How does an antibody grip helices whose exposed aromatic and aliphatic side chains lie among charged ones? It has to cover the greasy surface without stranding a charge away from water. That is the problem posed by this site on interleukin-5 from the wallaby Notamacropus eugenii.

Target: GIATGNPVSRLVTETLSLITAHRTLLIGNGTLRISIPDPQNHPLCIEEIFQGIETLKNQTAEENVVEKIFQNLSSLKGYITAKEKQCGGERRRVEQFLDYLEEFLRTINIEWNTEWTVES

Starting antibody Fv: VH: QVQLVQSGAEVKKPGSSVKVSCKASGYTFTDYGINWVRQAPGQGLEYLGIILPKFGMRNYNEKFKGRVTITADKSTSTAYMELSSLRSEDTAVYYCARTGILLLVAGDDDDVWGQGTMVTVSS VL: DVVMTQSPLSLPVTLGQPASISCRSSQSLLNPFGNNLLYWFQQRPGQSPRRLIYQASNRDSGVPDRFSGSGSGTDFTLKISRVEAEDVGVYYCMQSLQVRWTFGQGTKLEIK

Predicted starting complex, target first:
């Protein structure tokens, strides 16, 4: 059959909500540093984002939240088509990593801000 | 060598349908979207819609919703655009074009267009 | 729906002289990371469109350096520093901030 919808927007909205609801606990004591991709390379550096999530998962007591974020990002990755680019960036505080992740998600949401006809 | 090769010119009567093919080669077909654009004689470029072959997801310009159907066959790396209920104002060259889908820091090799297919609708 | 407006629509130019084409969008083309999702295409007579500039200011490979793009947000400019005979054709700006591309009306460049 054929369906309409926006599965990307749903995943983005859910993930942003998780980050917002748990932001203080995800930041923790602020000592962890995570590599943040160059903003000019966002869609091409998704693997570095996943590495950042894994680093956060290993540090935080909110393992279930981080795992849900990881699963949602894994689902989003299936919808992203981008060439691999050399990534790299400075290590920054968790707060800055979460800011970057939110900007990344918002960018995806703008590009997918319409209804799609989806075969099921 | 990345290429998009389109089917040949067509002459159609009003009220009929046309289906233009766009065969991709030289790259992984499912990694990119295929857009369709048309150009009436002496006129500018007009967007019809896109398919994401990996997912079978399509989005159409509202002007053409209900008359345009865009599909893809992954086994032959071919996209199709079908326009129904043809009118004389649908006379145009129809192009397929490859593009990245999201957040492109586009490389200089992302821009690939088919050669165009002239569709003439005459009474 | 993002509306793209080009000026001029007709641009006669003397060989060797500069040319400038303006493009305005009905809304900002900046994404959250500050990239302008504005593109310039050239269409020579009888040919398919060819992208010249991506993300407002980056030249595609093989595009001569006499072509440059500038601007941000809603106002963009394509410049040709010294027009050559091969530059004859129609130039289009296009946005892809949204999945549905929209094009400007086109600017026909002719040698006078």

Every structure and every verdict on binding here comes from computation, not measurement. Antibody residues are marked VH or VL, all others belong to the target, and numbering is sequential along each chain. Each step mutates the best design so far, called the reference.

## Step 1: VH L102I

Q: VH Leu102, in CDR-H3, touches Ile80, Glu111 and Trp112. True or false: L102I weakens predicted binding.

A: False; it barely shifts, and the reference stays. Isoleucine only grazes Glu111, but a new backbone hydrogen bond from VH Leu104 to Thr81 may compensate.

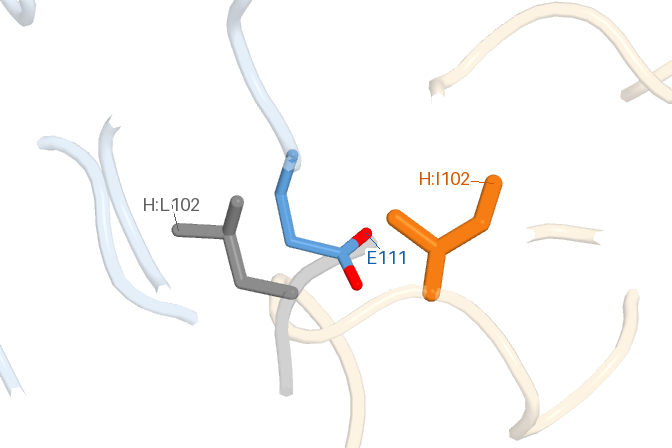
VH L102I beside Glu111, with the old side chain gray, the new one orange and the target blue. These views use one predicted model apiece and draw its polar contacts as dashes; the text follows the consensus of the predictions, so the two can differ.

## Step 2: VH L102I/VL V99K

Q: VL Val99, in CDR-L3, rests against Thr114 and Trp116. With V99K alongside VH L102I, does the antibody still hold on as well?

A: Yes, slightly better in the prediction, and this becomes the reference. VH Ile102 meets Ile80, and VL Lys99 reaches Glu111. Since L102I alone is neutral, the gain probably comes from placing lysine near an acid.

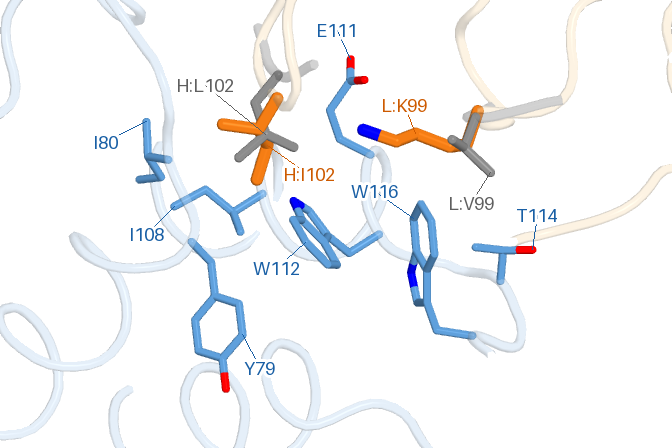
VH L102I/VL V99K with Ile80, Glu111, Trp112, Thr114 and Trp116.

## Step 3: VH V105F/VL N31L

Q: VH Val105 touches Pro43, and VL Asn31, in CDR-L1, touches Thr107. I'm curious: do these mutations leave the target more firmly bound?

A: Yes, slightly more firmly as modelled, and both are kept. The phenylalanine stays on Pro43, while the leucine spans Thr107 and Ile110. Extra nonpolar contact may help, though neither mutation can claim the credit.

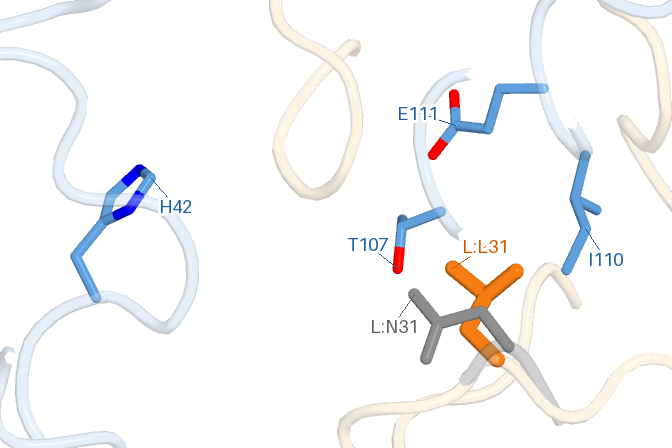
VL N31L with Thr107 and Ile110.

## Step 4: VH I102A/VL L31Y

Q: VH Ile102 now lies against Ala82 and Lys83, and VL Leu31 against Thr107 and Ile110. Is this pair likely to strengthen binding?

A: No, it is predicted to weaken it, and is dropped. Alanine touches Ile80, and tyrosine keeps leucine's partners. Either lost bulk in CDR-H3 or added bulk in CDR-L1 could be responsible.

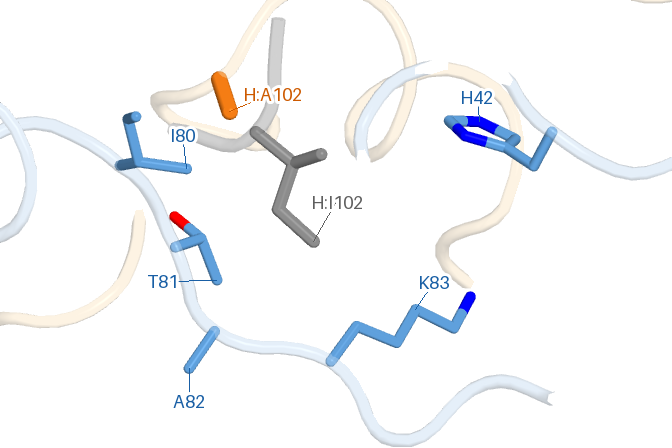
VH I102A with Ile80, Ala82 and Lys83.

## Step 5: VH K54I/R58A

Q: In CDR-H2, VH Lys54 hydrogen-bonds to the Gly78 backbone, while VH Arg58 makes a salt bridge with Glu119 and a backbone bond with Thr117. True or false: K54I/R58A weakens predicted binding.

A: False; it strengthens, giving a new reference. VH Ile54 meets Tyr79, VH Ala58 keeps the backbone bond, and VH Gly56 gains one with Glu119. The pose shifts, leaving VH Phe105 in a hydrophobic pocket. This reseating may outweigh the lost salt bridge.

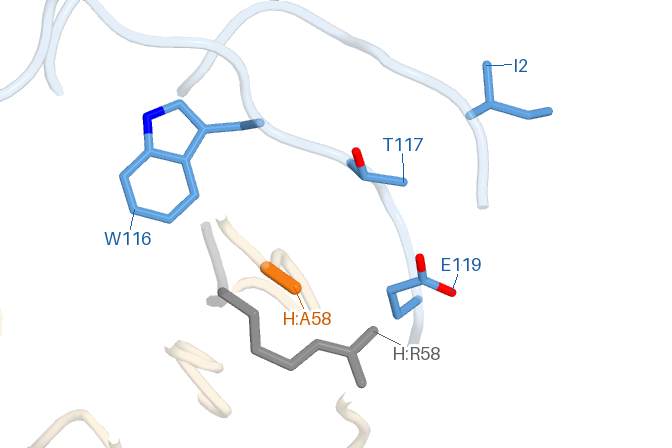
VH R58A with Trp116, Thr117 and Glu119.

## Step 6: VH I102L/F105E

Q: VH Ile102 now touches Tyr79 and Trp112. VH Phe105 sits among the target's Pro43, Ile46, Ile80, Phe104 and Ile108, its backbone bonded to Ala82. Does the I102L/F105E variant hold on as well?

A: No, its computed hold is weaker, so the reference stands. Leucine finds Ile80, Ile108, Glu111 and Trp112, but glutamate reaches only Pro43, Leu44 and Ala82. A carboxylate plausibly suits this greasy pocket poorly, although its effect is not isolated.

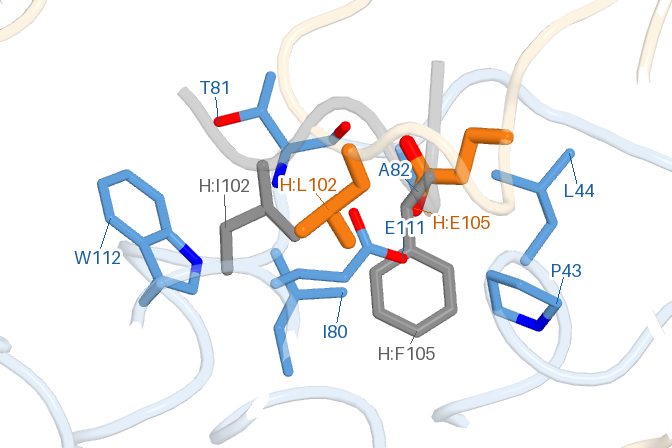
VH I102L/F105E with Pro43, Leu44, Ile80, Ala82 and Trp112.

## Step 7: VH G100L/F105G

Q: VH Gly100 skims Thr81, and VH Phe105 fills the pocket. What do you think: does G100L/F105G bind more firmly than the reference?

A: No, far less firmly by prediction, and it is discarded. The pose moves, with leucine just brushing Lys83 and the new glycine Glu111. Losing the ring is a likely cause, but the leucine may also disturb the loop.

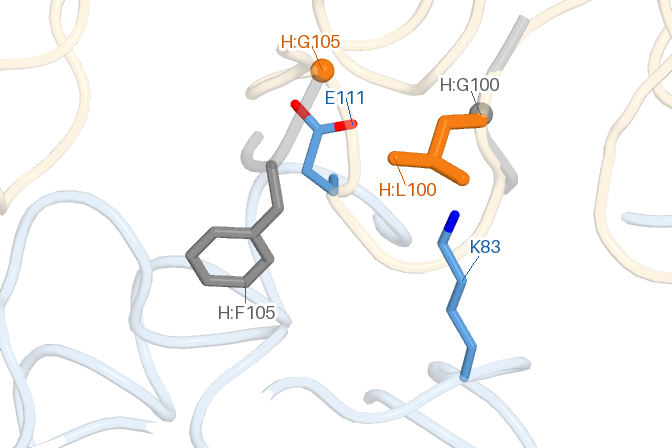
VH G100L/F105G with Lys83 and Glu111.

## Step 8: VH I101L

Q: VH Ile101 leans on Tyr79 and Trp112. Is I101L likely to strengthen binding?

A: No, modelled binding weakens, and isoleucine stays. Leucine keeps Tyr79 but trades packing against Trp112 for a backbone hydrogen bond. Neighbouring loop residues lose contacts too, suggesting that isoleucine's branching near the backbone helps shape CDR-H3.

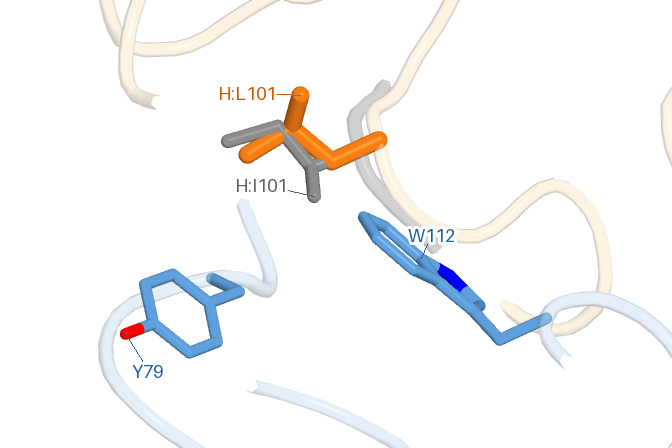
VH I101L with Tyr79 and Trp112.

## Step 9: VH L104F/F105G

Q: Next to the pocket-filling VH Phe105, VH Leu104 touches Thr107 and Ile108 and bonds through its backbone to Glu111. True or false: L104F/F105G weakens predicted binding.

A: True, and greatly, so the reference remains. In a shifted pose, the new ring contacts the target's Pro43, Leu44, Phe104, Thr107 and Ile108, while glycine hardly reaches Glu111. Apparently a ring one position earlier is no substitute.

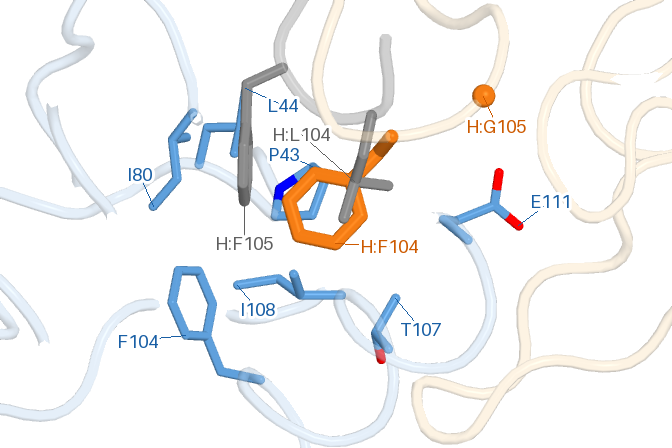
VH L104F/F105G with the target's Pro43, Leu44, Phe104 and Ile108.

## Step 10: VH L52M/F105Y

Q: VH Leu52 lies against Trp112 and Trp116, and VH Phe105 occupies the pocket. Does the L52M/F105Y variant still hold on as well?

A: No, it is expected to hold less well, and is set aside. The pose shifts, with methionine keeping both tryptophans. Tyrosine lies along Gln40, Asn41, Pro43 and Leu44, hydrogen-bonding to the Gln40 backbone. Its hydroxyl may draw the ring out of the pocket, though methionine could share the blame.

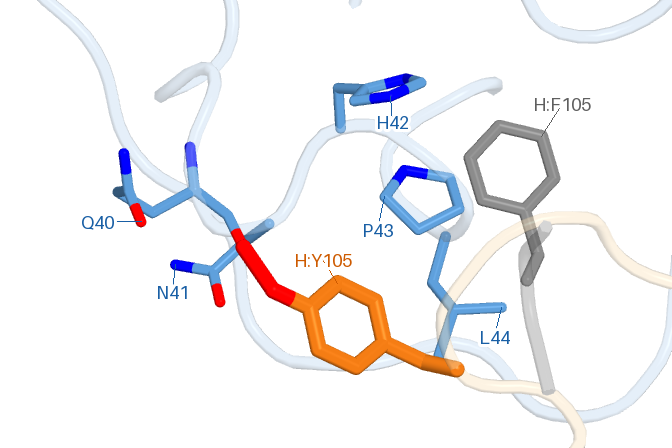
VH F105Y with Gln40, Asn41, Pro43 and Leu44.

## Step 11: VH G107W/VL N35L

Q: VH Gly107 grazes Thr81 and Ala82, and VL Asn35 touches Pro43. I'd welcome your view: do these mutations tighten the grip?

A: No, the predicted grip is about as firm, and neither is kept. Tryptophan only brushes His42 and Lys85, while leucine meets Leu44. The big ring probably buries too little to matter.

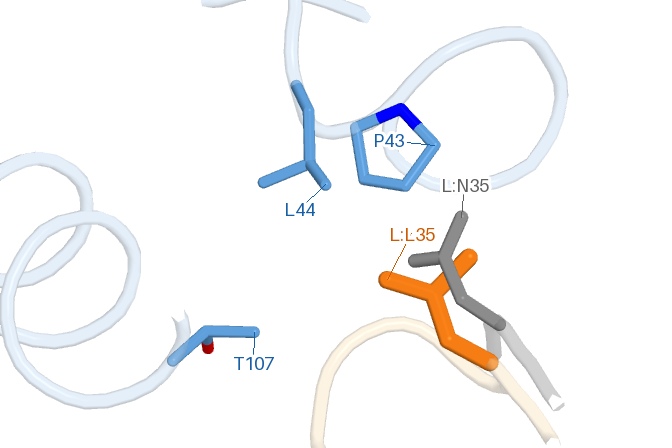
VL N35L with Pro43, Leu44 and Thr107.

## Step 12: VH F105G/VL K99G

Q: VH Phe105 holds the pocket, while VL Lys99 forms a salt bridge with Glu111 and lies along Trp112, Thr114 and Trp116. Is glycine at both likely to strengthen binding?

A: No, computed binding falls sharply, and the reference stays. The pose changes, VH Gly105 scarcely reaches Pro43, and VL Gly99 makes only a backbone bond with Glu111. The lost ring and lost charge pair probably both contribute.

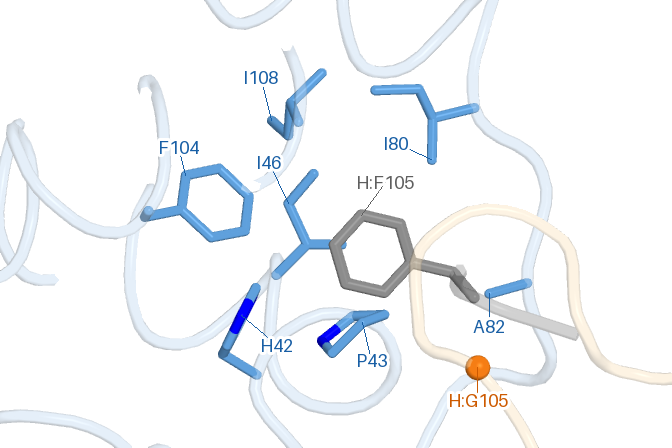
VH F105G with the target's Pro43, Ile46, Ile80, Phe104 and Ile108.

## Step 13: VH L52A/G100P

Q: VH Leu52 contacts Trp112 and Trp116, and VH Gly100 skims Thr81. True or false: L52A/G100P makes a weaker binder.

A: False; predicted binding hardly moves, and the reference is unchanged. Alanine keeps only Trp116, and proline still skims Thr81. Leucine's full bulk seems dispensable, at least in this pairing.

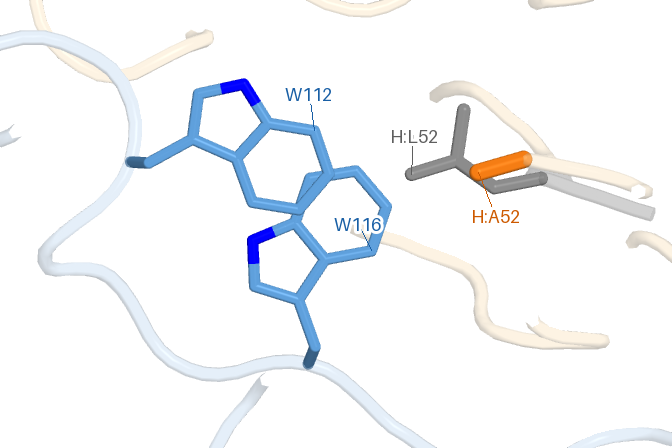
VH L52A with Trp112 and Trp116.

## Step 14: VH L104S/VL P32Y

Q: VH Leu104 covers Thr107 and Ile108, and VL Pro32 touches Glu103, Thr107 and Ile110. Does this variant hold on as well as the reference?

A: No, its modelled hold is weaker, and it is dropped. Serine hydrogen-bonds to Glu111 but gives up the nonpolar contacts, while tyrosine adds Arg106 to proline's partners. Lost hydrophobic cover or a less rigid CDR-L1 could explain it.

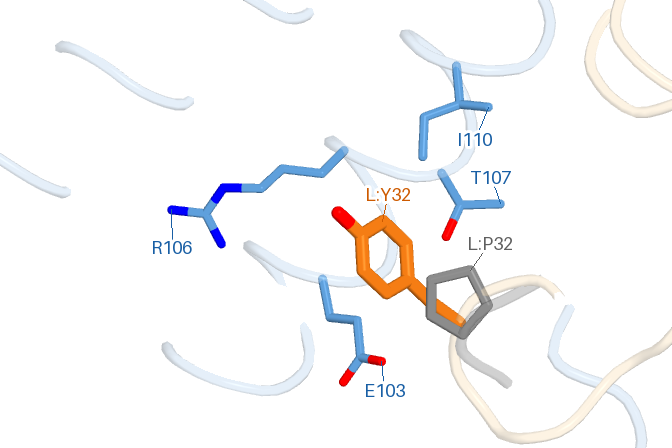
VL P32Y with Glu103, Arg106, Thr107 and Ile110.

## Step 15: VH L103R

Q: VH Leu103 bonds to Glu111 through its backbone. I wonder, does L103R leave the target more firmly bound?

A: No, about as firmly by prediction, so leucine stays. Arginine keeps that bond and forms no salt bridge. A backbone contact presumably cares little about the side chain.

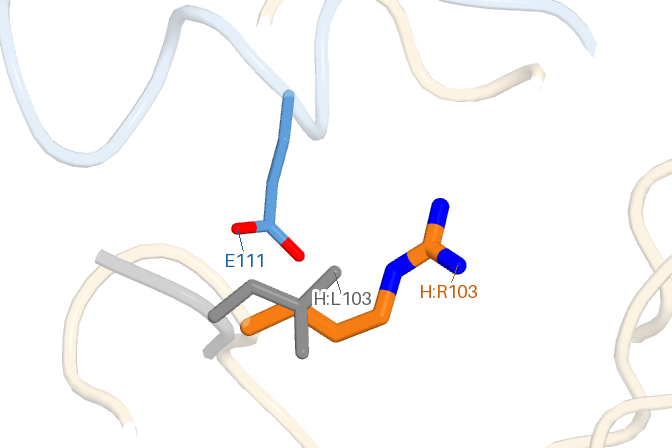
VH L103R with Glu111.

## Step 16: VH L52V

Q: VH Leu52 rests on Trp112 and Trp116. Is L52V likely to strengthen binding?

A: Yes, predicted binding improves, and valine is kept. It touches the same tryptophans, and VH Ile101 gains a backbone bond to Trp112. That bond also appears in neutral steps, so the contacts do not explain the gain. A compact, branched side chain may simply fit better.

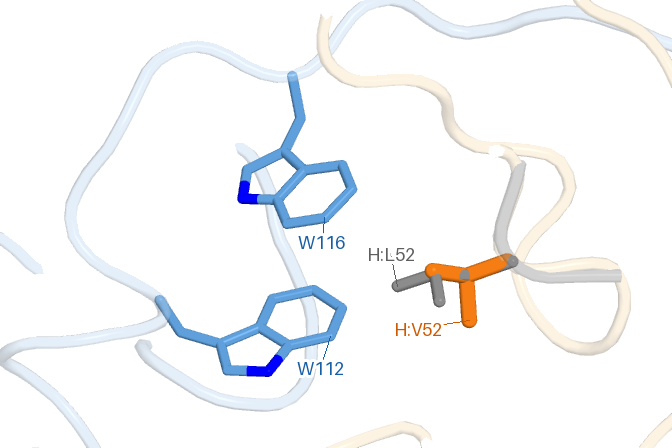
VH L52V with Trp112 and Trp116.

## What the target wants

The best design carries VH L52V/K54I/R58A/L102I/V105F and VL N31L/V99K. It is predicted to bind far better than the start, with a confidently modelled interface.

Final design: VH: QVQLVQSGAEVKKPGSSVKVSCKASGYTFTDYGINWVRQAPGQGLEYLGIIVPIFGMANYNEKFKGRVTITADKSTSTAYMELSSLRSEDTAVYYCARTGIILLFAGDDDDVWGQGTMVTVSS VL: DVVMTQSPLSLPVTLGQPASISCRSSQSLLLPFGNNLLYWFQQRPGQSPRRLIYQASNRDSGVPDRFSGSGSGTDFTLKISRVEAEDVGVYYCMQSLQKRWTFGQGTKLEIK

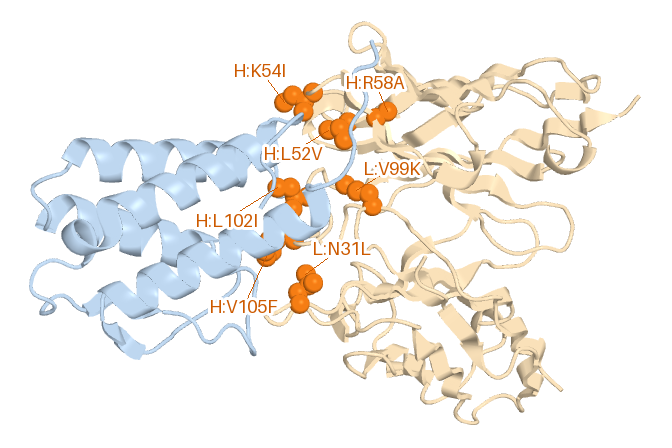
The final complex, with the target pale blue, the antibody pale orange and the mutated side chains as orange spheres.

The predictions favor a hydrophobic CDR-H3: phenylalanine at VH 105 among the target's Pro43, Leu44, Ile80, Phe104 and Ile108, leucine at VH 104 over Thr107 and Ile108, and isoleucine at VH 101 against Tyr79 and Trp112. Around this core they favor valine at VH 52 on the tryptophans, lysine at VL 99 beside Glu111, and CDR-H2 backbone bonds to Thr117 and Glu119.

VH 103 and VH 107 appear tolerant, with nothing gained from the charge or bulk tried there. The predictions disfavor leucine at VH 101. They also disfavor designs with glycine, glutamate or tyrosine at VH 105, or serine at VH 104, though that evidence comes entirely from paired mutations.